The surface that the binder covers on this MmcQ/YjbR family DNA-binding protein from Pseudomonadota is made mostly of loops, with a few strand residues among them. It mixes aromatic and methionine side chains with polar and positively charged ones. The binder is a nanobody of 122 residues.

Target sequence: MITRSEIFDYAEKKFDAKPDYPFEKFPHYAVLRHSDDDRWFGLVMDVAKDKLGLDGEGTVEVIDIKCHPQKVDDLKSKPGFRPAYHMNKEHWLTVVLDGSVSKDELFALLDESYELTK

Starting nanobody: QVQLVESGGGVVQPGRSLRLSCAASGFTISGLTVGWYRQAPGKQRELVASISAVDGRTNYADSVKGRFTISRDNSKNTMYLQMNSLKPEDTAVYYCATGLLFTQEEEDYEHWGQGTQVTVSS

Predicted complex (target, then binder):
């Protein structure tokens, strides 16, 4: 099960990107930005499971990443994926950090998000 | 029927002001990110101003800072752009748009108006 800390470590090592917390109303929501222009390539949130159509009580960690619309359509209903939470649902995808999506697959998606937002 | 309709465009002399309005129907703009974009002939569409749904912060293109003011009236389901000290380089078609809570980039806005022409010429 990948954690936000592991995602942040990967983004720092690969992209020189550090998380920041720009939302006063959402102090735990973290943004991954390009170091040279502040554009977002990832948004990490803790979200109530029922907001994502998931069974159980409480929250789960997610990351929103930018994705090609065709890939969004292909993935959004598969295990570990949901239509983007609070982001454009054509160009963004929510990845649920519950172990359904492997670390390698998540990092590949994060790489693609970085390239699409460049 | 989801719709954004701009109004208030026209032809004005340099140094004058215009106020653009954008009325939404078929959906509520409360809780949404709102923005104004413009496109001059032969140029790419560019952000003019936006209001973030998250914290209410405004953003302005450098070329309009201090001259333009974006605002919204959620009770009228309408957003506005007050354009003061207009210059010939402000000549463009102006579009309003709305997006979800964390909308940041042009392609992430979901609803767009048809545009209103603003022409600044002597």
């Amino acid at each position: 099960m990948i954690t936000r800390s592991e995602i942040f470590d990967y983004a720092e090592k690969k992209f020189d990107a550090k998380p920041d917390y720009p939302f006063e109303k959402f102090p735990h929501y973290a943004v991954l930005r390009h170091s040279d222009d502040d554009r977002w390539f990832g948004l990490v949130m803790d979200v109530a499971k029922d907001k994502l159509g998931l069974d159980g009580e409480g929250t789960v960690e997610v990351i929103d990443i930018k994705c090609h619309p065709q890939k969004v359509d292909d993935l959004k209903s598969k295990p570990g994926f949901r239509p983007a939470y609070h982001m454009n649902k054509e160009h963004w995808l929510t990845v649920v950090l519950d172990g359904s999506v492997s670390k390698d697959e998540l990092f590949a998606l994060l790489d693609e998000s970085y390239e699409l937002t460049k | 029927q989801v719709q954004l309709v701009e109004s208030g465009g026209g032809v004005v002399q340099p140094g004058r002001s215009l106020r653009l309005s954008c009325a939404a129907s078929g959906f509520t703009i409360s809780g949404l990110t709102v923005g104004w974009y413009r496109q001059a002939p032969g140029k790419q569409r560019e952000l003019v101003a936006s209001i973030s749904a998250v914290d209410g912060r405004t953003n302005y293109a450098d070329s309009v800072k201090g001259r333009f003011t974006i605002s919204r009236d959620n009770s009228k389901n309408t957003m506005y752009l007050q354009m003061n000290s207009l210059k010939p380089e402000d000549t463009a078609v102006y579009y309003c748009a709305t997006g979800l809570l964390f909308t940041q980039e042009e392609e992430d806005y979901e609803h767009w108006g048809q545009g209103t022409q603003v022409t600044v010429s002597s």

Residues are numbered sequentially along each chain, not by an antibody scheme. All structures and outcomes here are computed, and none has been confirmed by experiment.

At the start, the nanobody touches the target mainly through CDR3. Its L100, L101 and F102 lie against the target's H86 and nearby nonpolar side chains, while Q104, E105, E107, D108 and E110 form a polar stretch that meets the target's R39, W40, K66, N88, H91 and W92. From CDR2, V54 rests on the target's F23 and F26. Each step mutates the working design, meaning the best so far, and is compared with it.

Step 1 makes Q104Y+D108A in CDR3, and the variant is a poorer predicted binder. Q104 hydrogen-bonds to the target's W40, while D108 lies against the target's N88 and W92 and hydrogen-bonds to both, reaching N88 through backbone. The variant has no reliably modelled pose. Alanine cannot accept a side-chain hydrogen bond, a plausible cost, but the tyrosine may share the blame.

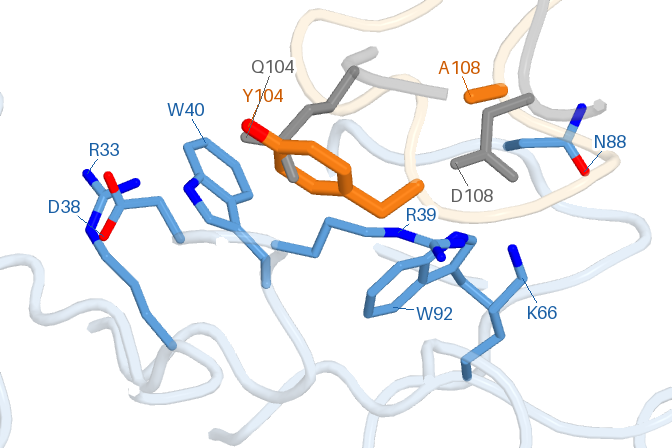
Q104Y+D108A overlaid on the earlier pose, with old side chains gray, new ones orange, and target residues, including W40, N88 and W92, blue. In every panel, a dashed line is a polar contact in that particular model; the text goes by what most predictions agree on, which may be fewer bonds.

In step 2, E105D scores about level with the working design. The glutamate forms a salt bridge with the target's R39, and the shorter aspartate pairs with both R39 and K66 but gives up the packing on R39. Elsewhere, binder Q104 gains a hydrogen bond to the backbone of target W40, and binder L101 leaves target F26. These changes appear to cancel, and E105 stays.

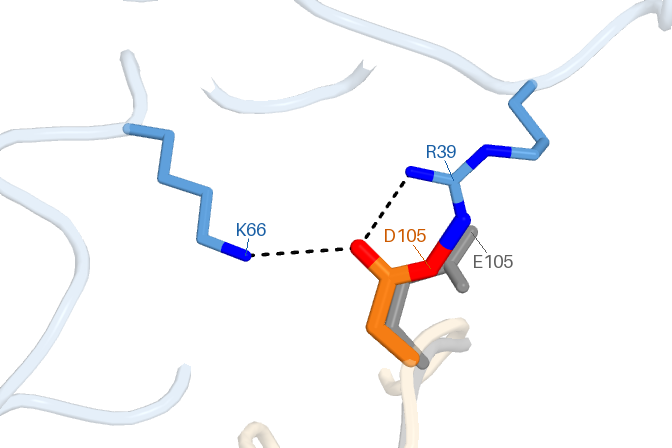
E105D beside the target's R39 and K66.

Step 3 tries E105I, and predicted affinity falls. Isoleucine has no charge with which to pair with the target's R39, and the variant cannot be placed with confidence. Since aspartate is tolerated here, negative charge seems to matter more than side-chain length.

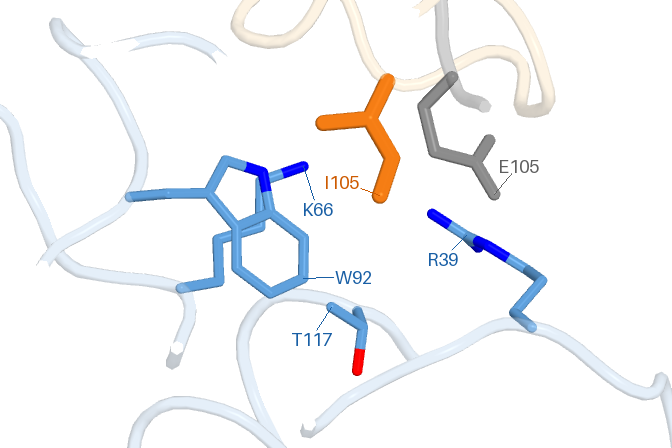
E105I overlaid on the earlier pose, near the target's R39, K66 and W92.

Step 4 combines I29F+L100A, giving a far better predicted binder. Position 29, in CDR1, has no lasting contact with the target as either residue. In CDR3, alanine lies against the target's H86 and M87 as leucine did. Binder Q104 loses its hydrogen bond to target W40, and binder E107 leaves target H91, so the contacts do not explain the gain. A smaller residue may seat CDR3 more easily, or phenylalanine may steady the nanobody's own loops. Both mutations enter the working design.

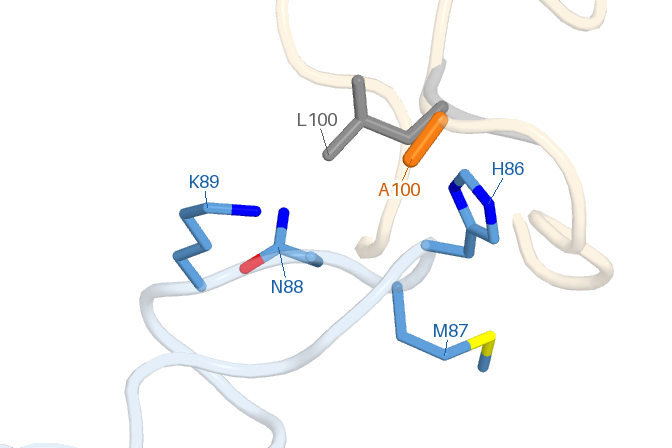
L100A with the target's H86, M87 and N88.

With A100L+E110K in step 5, predicted affinity falls steeply. A100 sits on the target's H86 and M87, and E110 on its N88, whereas the variant has no dependable pose. Restoring leucine may undo part of the previous gain, and lysine reverses a charge in an acidic loop that faces a partly basic surface. The two effects cannot be separated.

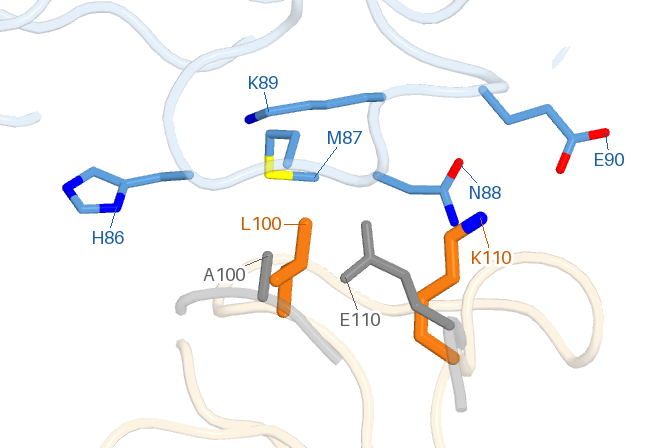
A100L+E110K along the target's H86, M87, N88, K89 and E90.

Step 6, F102Y+E110I, scores far below the working design. F102 nestles among the target's F23, F26, Y29, W40, L43, H86 and M87, and its backbone hydrogen-bonds to that of H86. The new pose is uncertain, but tyrosine would bring a hydroxyl into this largely nonpolar pocket, and isoleucine would remove a polar group beside the target's N88. Either could be costly.

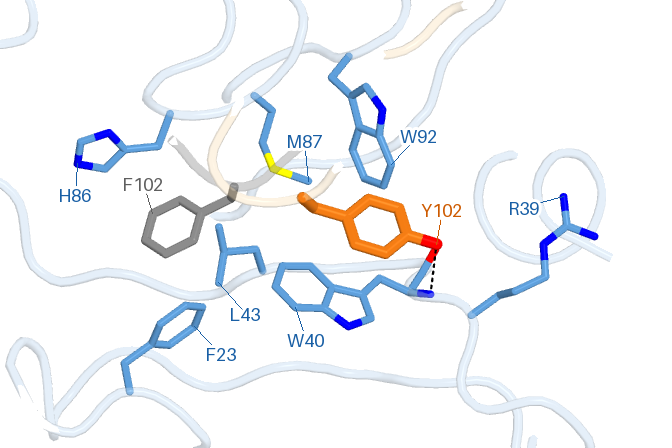
F102Y among the target's F23, W40, L43, H86 and M87.

Step 7 introduces L32N+S52T+Q104R+E110D, and predicted affinity rises. Positions 32 in CDR1 and 52 in CDR2 make no steady contact before or after. R104 still lies on the target's W40 and adds a hydrogen bond to the backbone of D38, although it comes near the like charge of target R33. D110 hydrogen-bonds to the target's N88, which glutamate only leaned on, and binder E107 gains a salt bridge to target R39. The added polar contacts may account for the rise, though no single mutation can be credited. All four are carried forward.

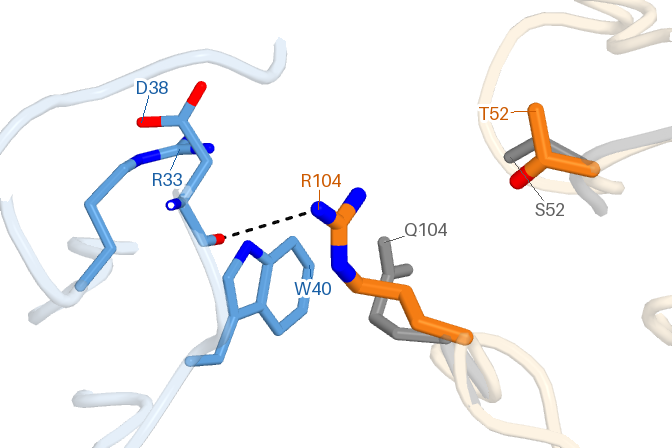
Q104R and S52T with the target's R33, D38 and W40.

In step 8, V54P in CDR2 yields a better predicted binder. Proline keeps valine's contact with the target's F23 and F26, and a backbone hydrogen bond to K25 appears. Binder R104 loses both its closeness to target R33 and its bond to target D38. Proline's compact ring suits aromatic faces and restricts the backbone, which may hold CDR2 in a useful shape. P54 joins the working design.

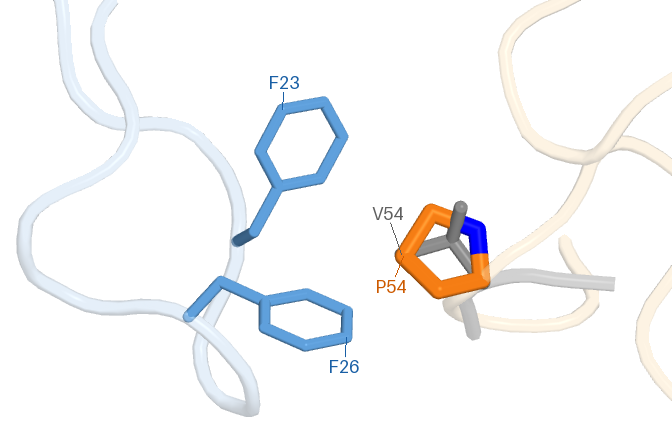
V54P against the target's F23 and F26.

Step 9 makes P54W+A100G, and predicted affinity falls sharply. Tryptophan touches the target's F23 and W40, giving up F26 and the bond to K25. Glycine only grazes the target's H86, where alanine covered H86 and M87. Binder L101 and F102 pick up target F26, but F102 loses target M87, D108 loses its backbone bond to target N88, and R104 again nears target R33. Added bulk in one loop and added flexibility in the other seem to shift the interface as a whole.

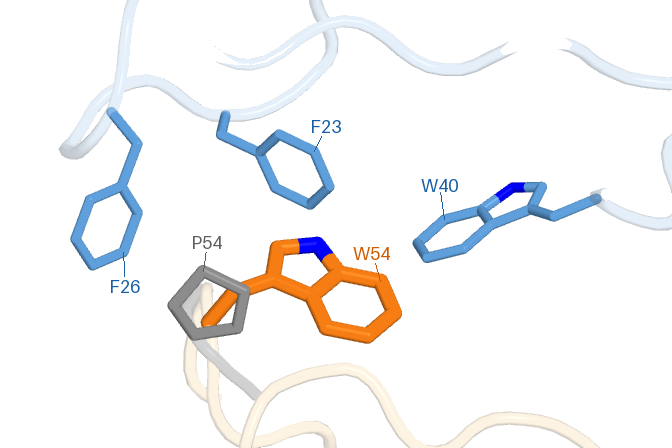
P54W with the target's F23, F26 and W40.

The CDR3 pair Y109R+D110Y in step 10 gives a much poorer predicted binder. Y109 only brushes the target's N88, while D110 hydrogen-bonds to it. No trustworthy pose emerges for the variant. Losing that bond may matter, as may making the loop more positive near a basic surface.

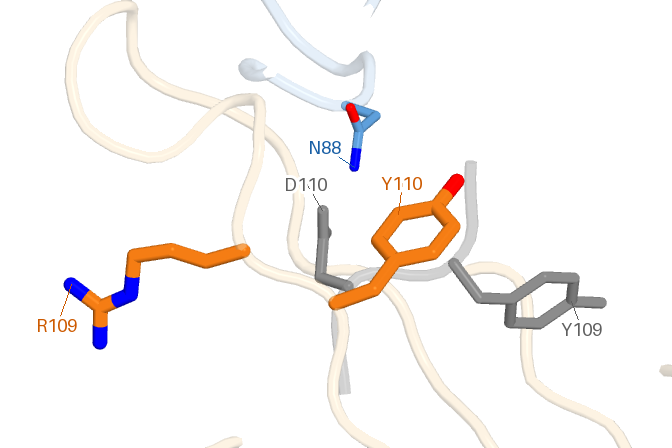
Y109R+D110Y overlaid on the earlier pose, beside the target's N88.

Step 11, F102T+D108W, scores far below the working design. By now the pocket around F102 includes the target's M45, and D108 has a salt bridge to target K66 alongside its bonds to N88 and W92. The variant's placement is unresolved. Threonine is probably too small to fill the pocket, and tryptophan puts an uncharged, bulky ring where a carboxylate fitted.

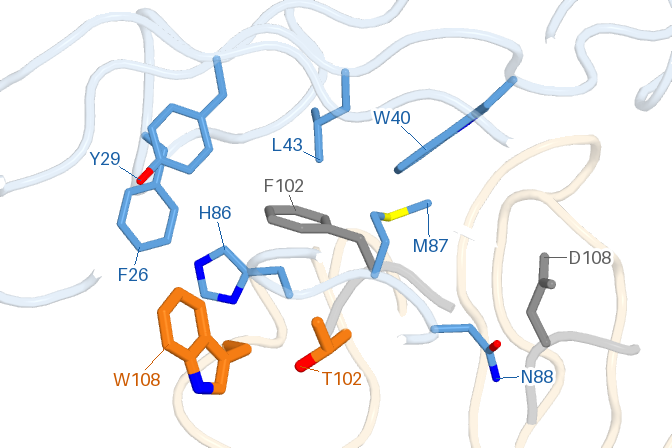
F102T+D108W with the target's Y29, W40, H86, M87 and N88.

Step 12 tests F102W alone, and predicted affinity falls a long way. Phenylalanine contacts the target's F23, Y29, W40, L43, M45, H86 and M87, but with tryptophan no convincing complex is modelled. This isolates position 102 and suggests that being aromatic is not enough, because the pocket appears sized for the smaller ring.

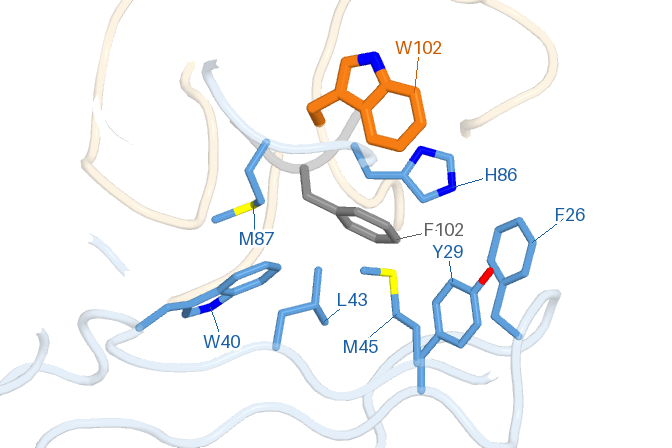
F102W among the target's Y29, W40, L43, M45, H86 and M87.

In step 13, R57E in CDR2 makes a far poorer predicted binder. R57 has no persistent contact with the target, and the variant has no settled pose, so the contacts offer no explanation. The charge reversal might act on the nanobody's own loop structure.

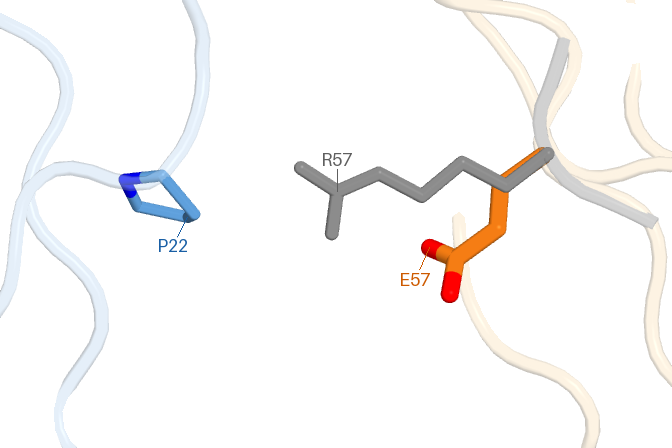
R57E overlaid on the earlier pose, with the target's P22.

Step 14 pairs A100G+R104Q and scores far below the working design. A100 covers the target's H86 and M87, and R104 lies on its W40, while the new residues cannot be located reliably. Glutamine served at 104 in earlier designs, and glycine also figured in the drop at step 9. That casts suspicion on losing alanine's methyl group, although glycine is never tested alone.

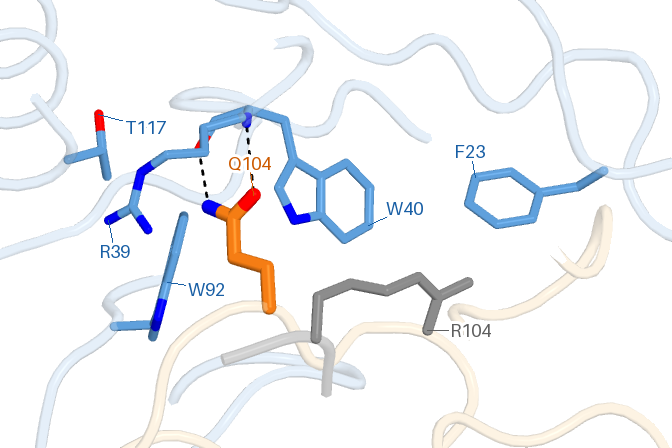
R104Q with the target's F23, R39, W40 and W92.

Step 15 brings L101S+F102M+D108Y+D110L into CDR3, and predicted affinity falls greatly. These replace the leucine on the target's H86, the ring in the pocket, and the aspartates that between them engage the target's K66, N88 and W92. The resulting pose is uncertain. With nonpolar and polar contacts altered together, the loss cannot be assigned to one position.

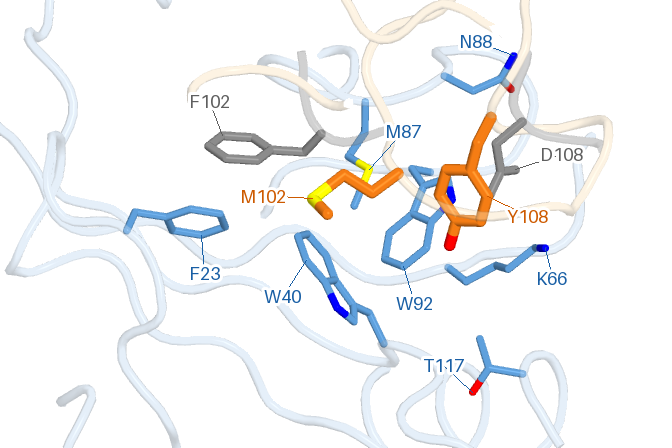
F102M and D108Y overlaid on the earlier pose, with the target's W40, K66, M87, N88 and W92.

With P54R+E107L in step 16, the nanobody is a much poorer predicted binder. P54 rests on the target's F23 and F26, and E107 forms salt bridges with its R39 and K66. No firm pose is found for the variant. Leucine cannot keep those ion pairs, and arginine would bring a positive charge toward the target's K25, so both are plausible liabilities.

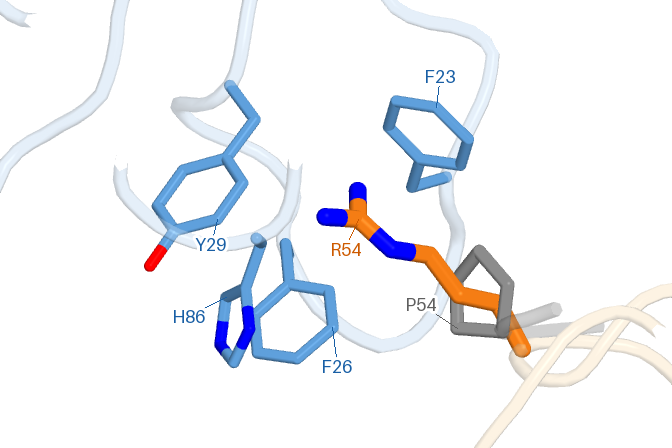
P54R overlaid on the earlier pose, near the target's F23, F26 and Y29.

Step 17, A100K+L101I, scores far below the working design. Both original residues touch the target's H86, and A100 also touches M87. The variant cannot be positioned with any assurance. A long, charged lysine may fit badly where alanine sat, and isoleucine's branching near the backbone may alter the loop just before F102.

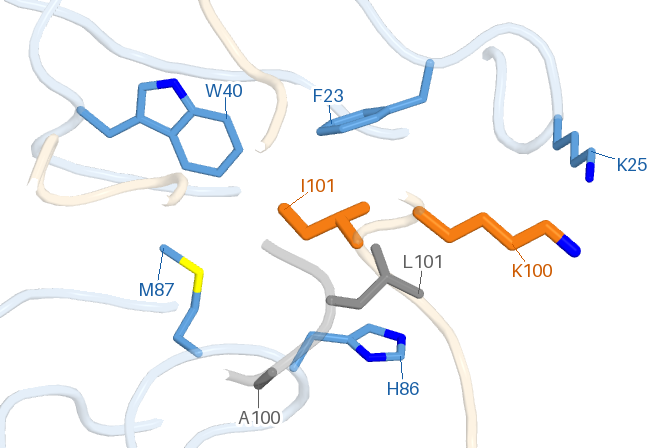
A100K+L101I with the target's F23, K25, H86 and M87.

Step 18 applies P54I+L101S+F102S+D108N, and predicted affinity falls steeply. The original residues span the interface, from the target's F23 and F26 through the pocket to its K66 and W92, and the variant has no reliable pose. The serines remove much nonpolar surface, asparagine lacks the charge that paired with K66, and isoleucine releases proline's backbone restraint. Any of these could contribute.

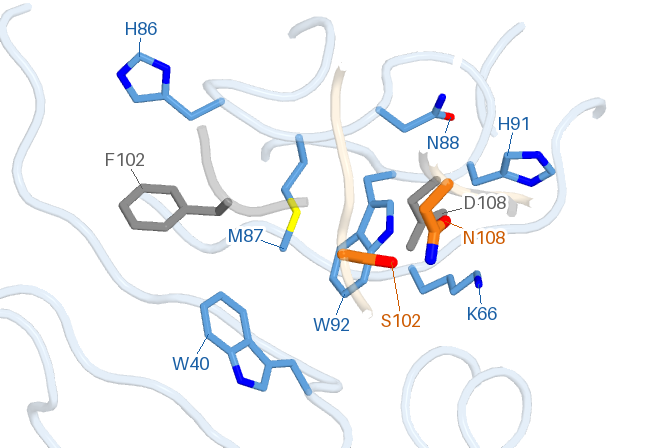
F102S and D108N overlaid on the earlier pose, with the target's W40, K66, H86, N88 and W92.

The best design overall is the one reached at step 8, carrying I29F+L32N+S52T+V54P+L100A+Q104R+E110D. It is a far better predicted binder than the starting nanobody, and its interface is modelled with confidence.

Final sequence: QVQLVESGGGVVQPGRSLRLSCAASGFTFSGNTVGWYRQAPGKQRELVASITAPDGRTNYADSVKGRFTISRDNSKNTMYLQMNSLKPEDTAVYYCATGALFTREEEDYDHWGQGTQVTVSS

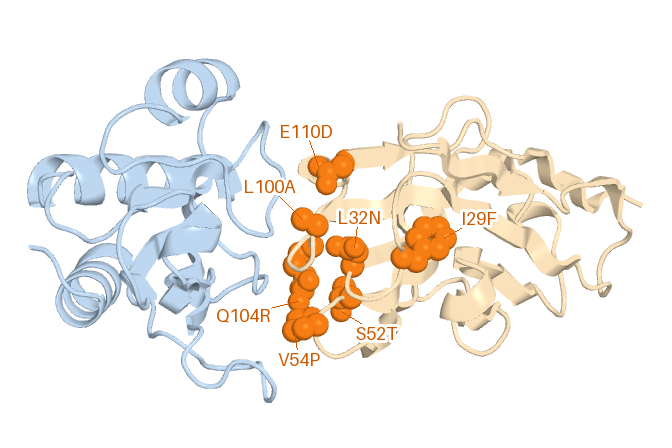
The whole final complex, with the target pale blue, the binder pale orange, and side chains that differ from the start as orange spheres.

Against this target, the predictions favor a closely fitted nonpolar center with acidic residues alongside. Binder F102 occupies the pocket lined by the target's F23, Y29, W40, L43, M45, H86 and M87. Next to it, the preferred design has alanine at 100 and leucine at 101 against the target's H86, and a compact proline at 54 against its F23 and F26. Acidic side chains at binder positions 105, 107 and 108 meet the target's R39 and K66, and the aspartates at 108 and 110 supply hydrogen bonds around its N88 and W92. Binder R104 covers target W40, though like F29, N32, T52, A100 and D110 it arrives only as part of a group.

The clearest things to avoid, each tested alone, are tryptophan at 102, isoleucine in place of the acid at 105, and glutamate at 57, even though R57 makes no steady contact. On the less direct evidence of combined mutations, the predictions also disfavor other replacements of F102, large side chains at 54, glycine or long side chains at 100, and loss of the negative charge at 107, 108 or 110.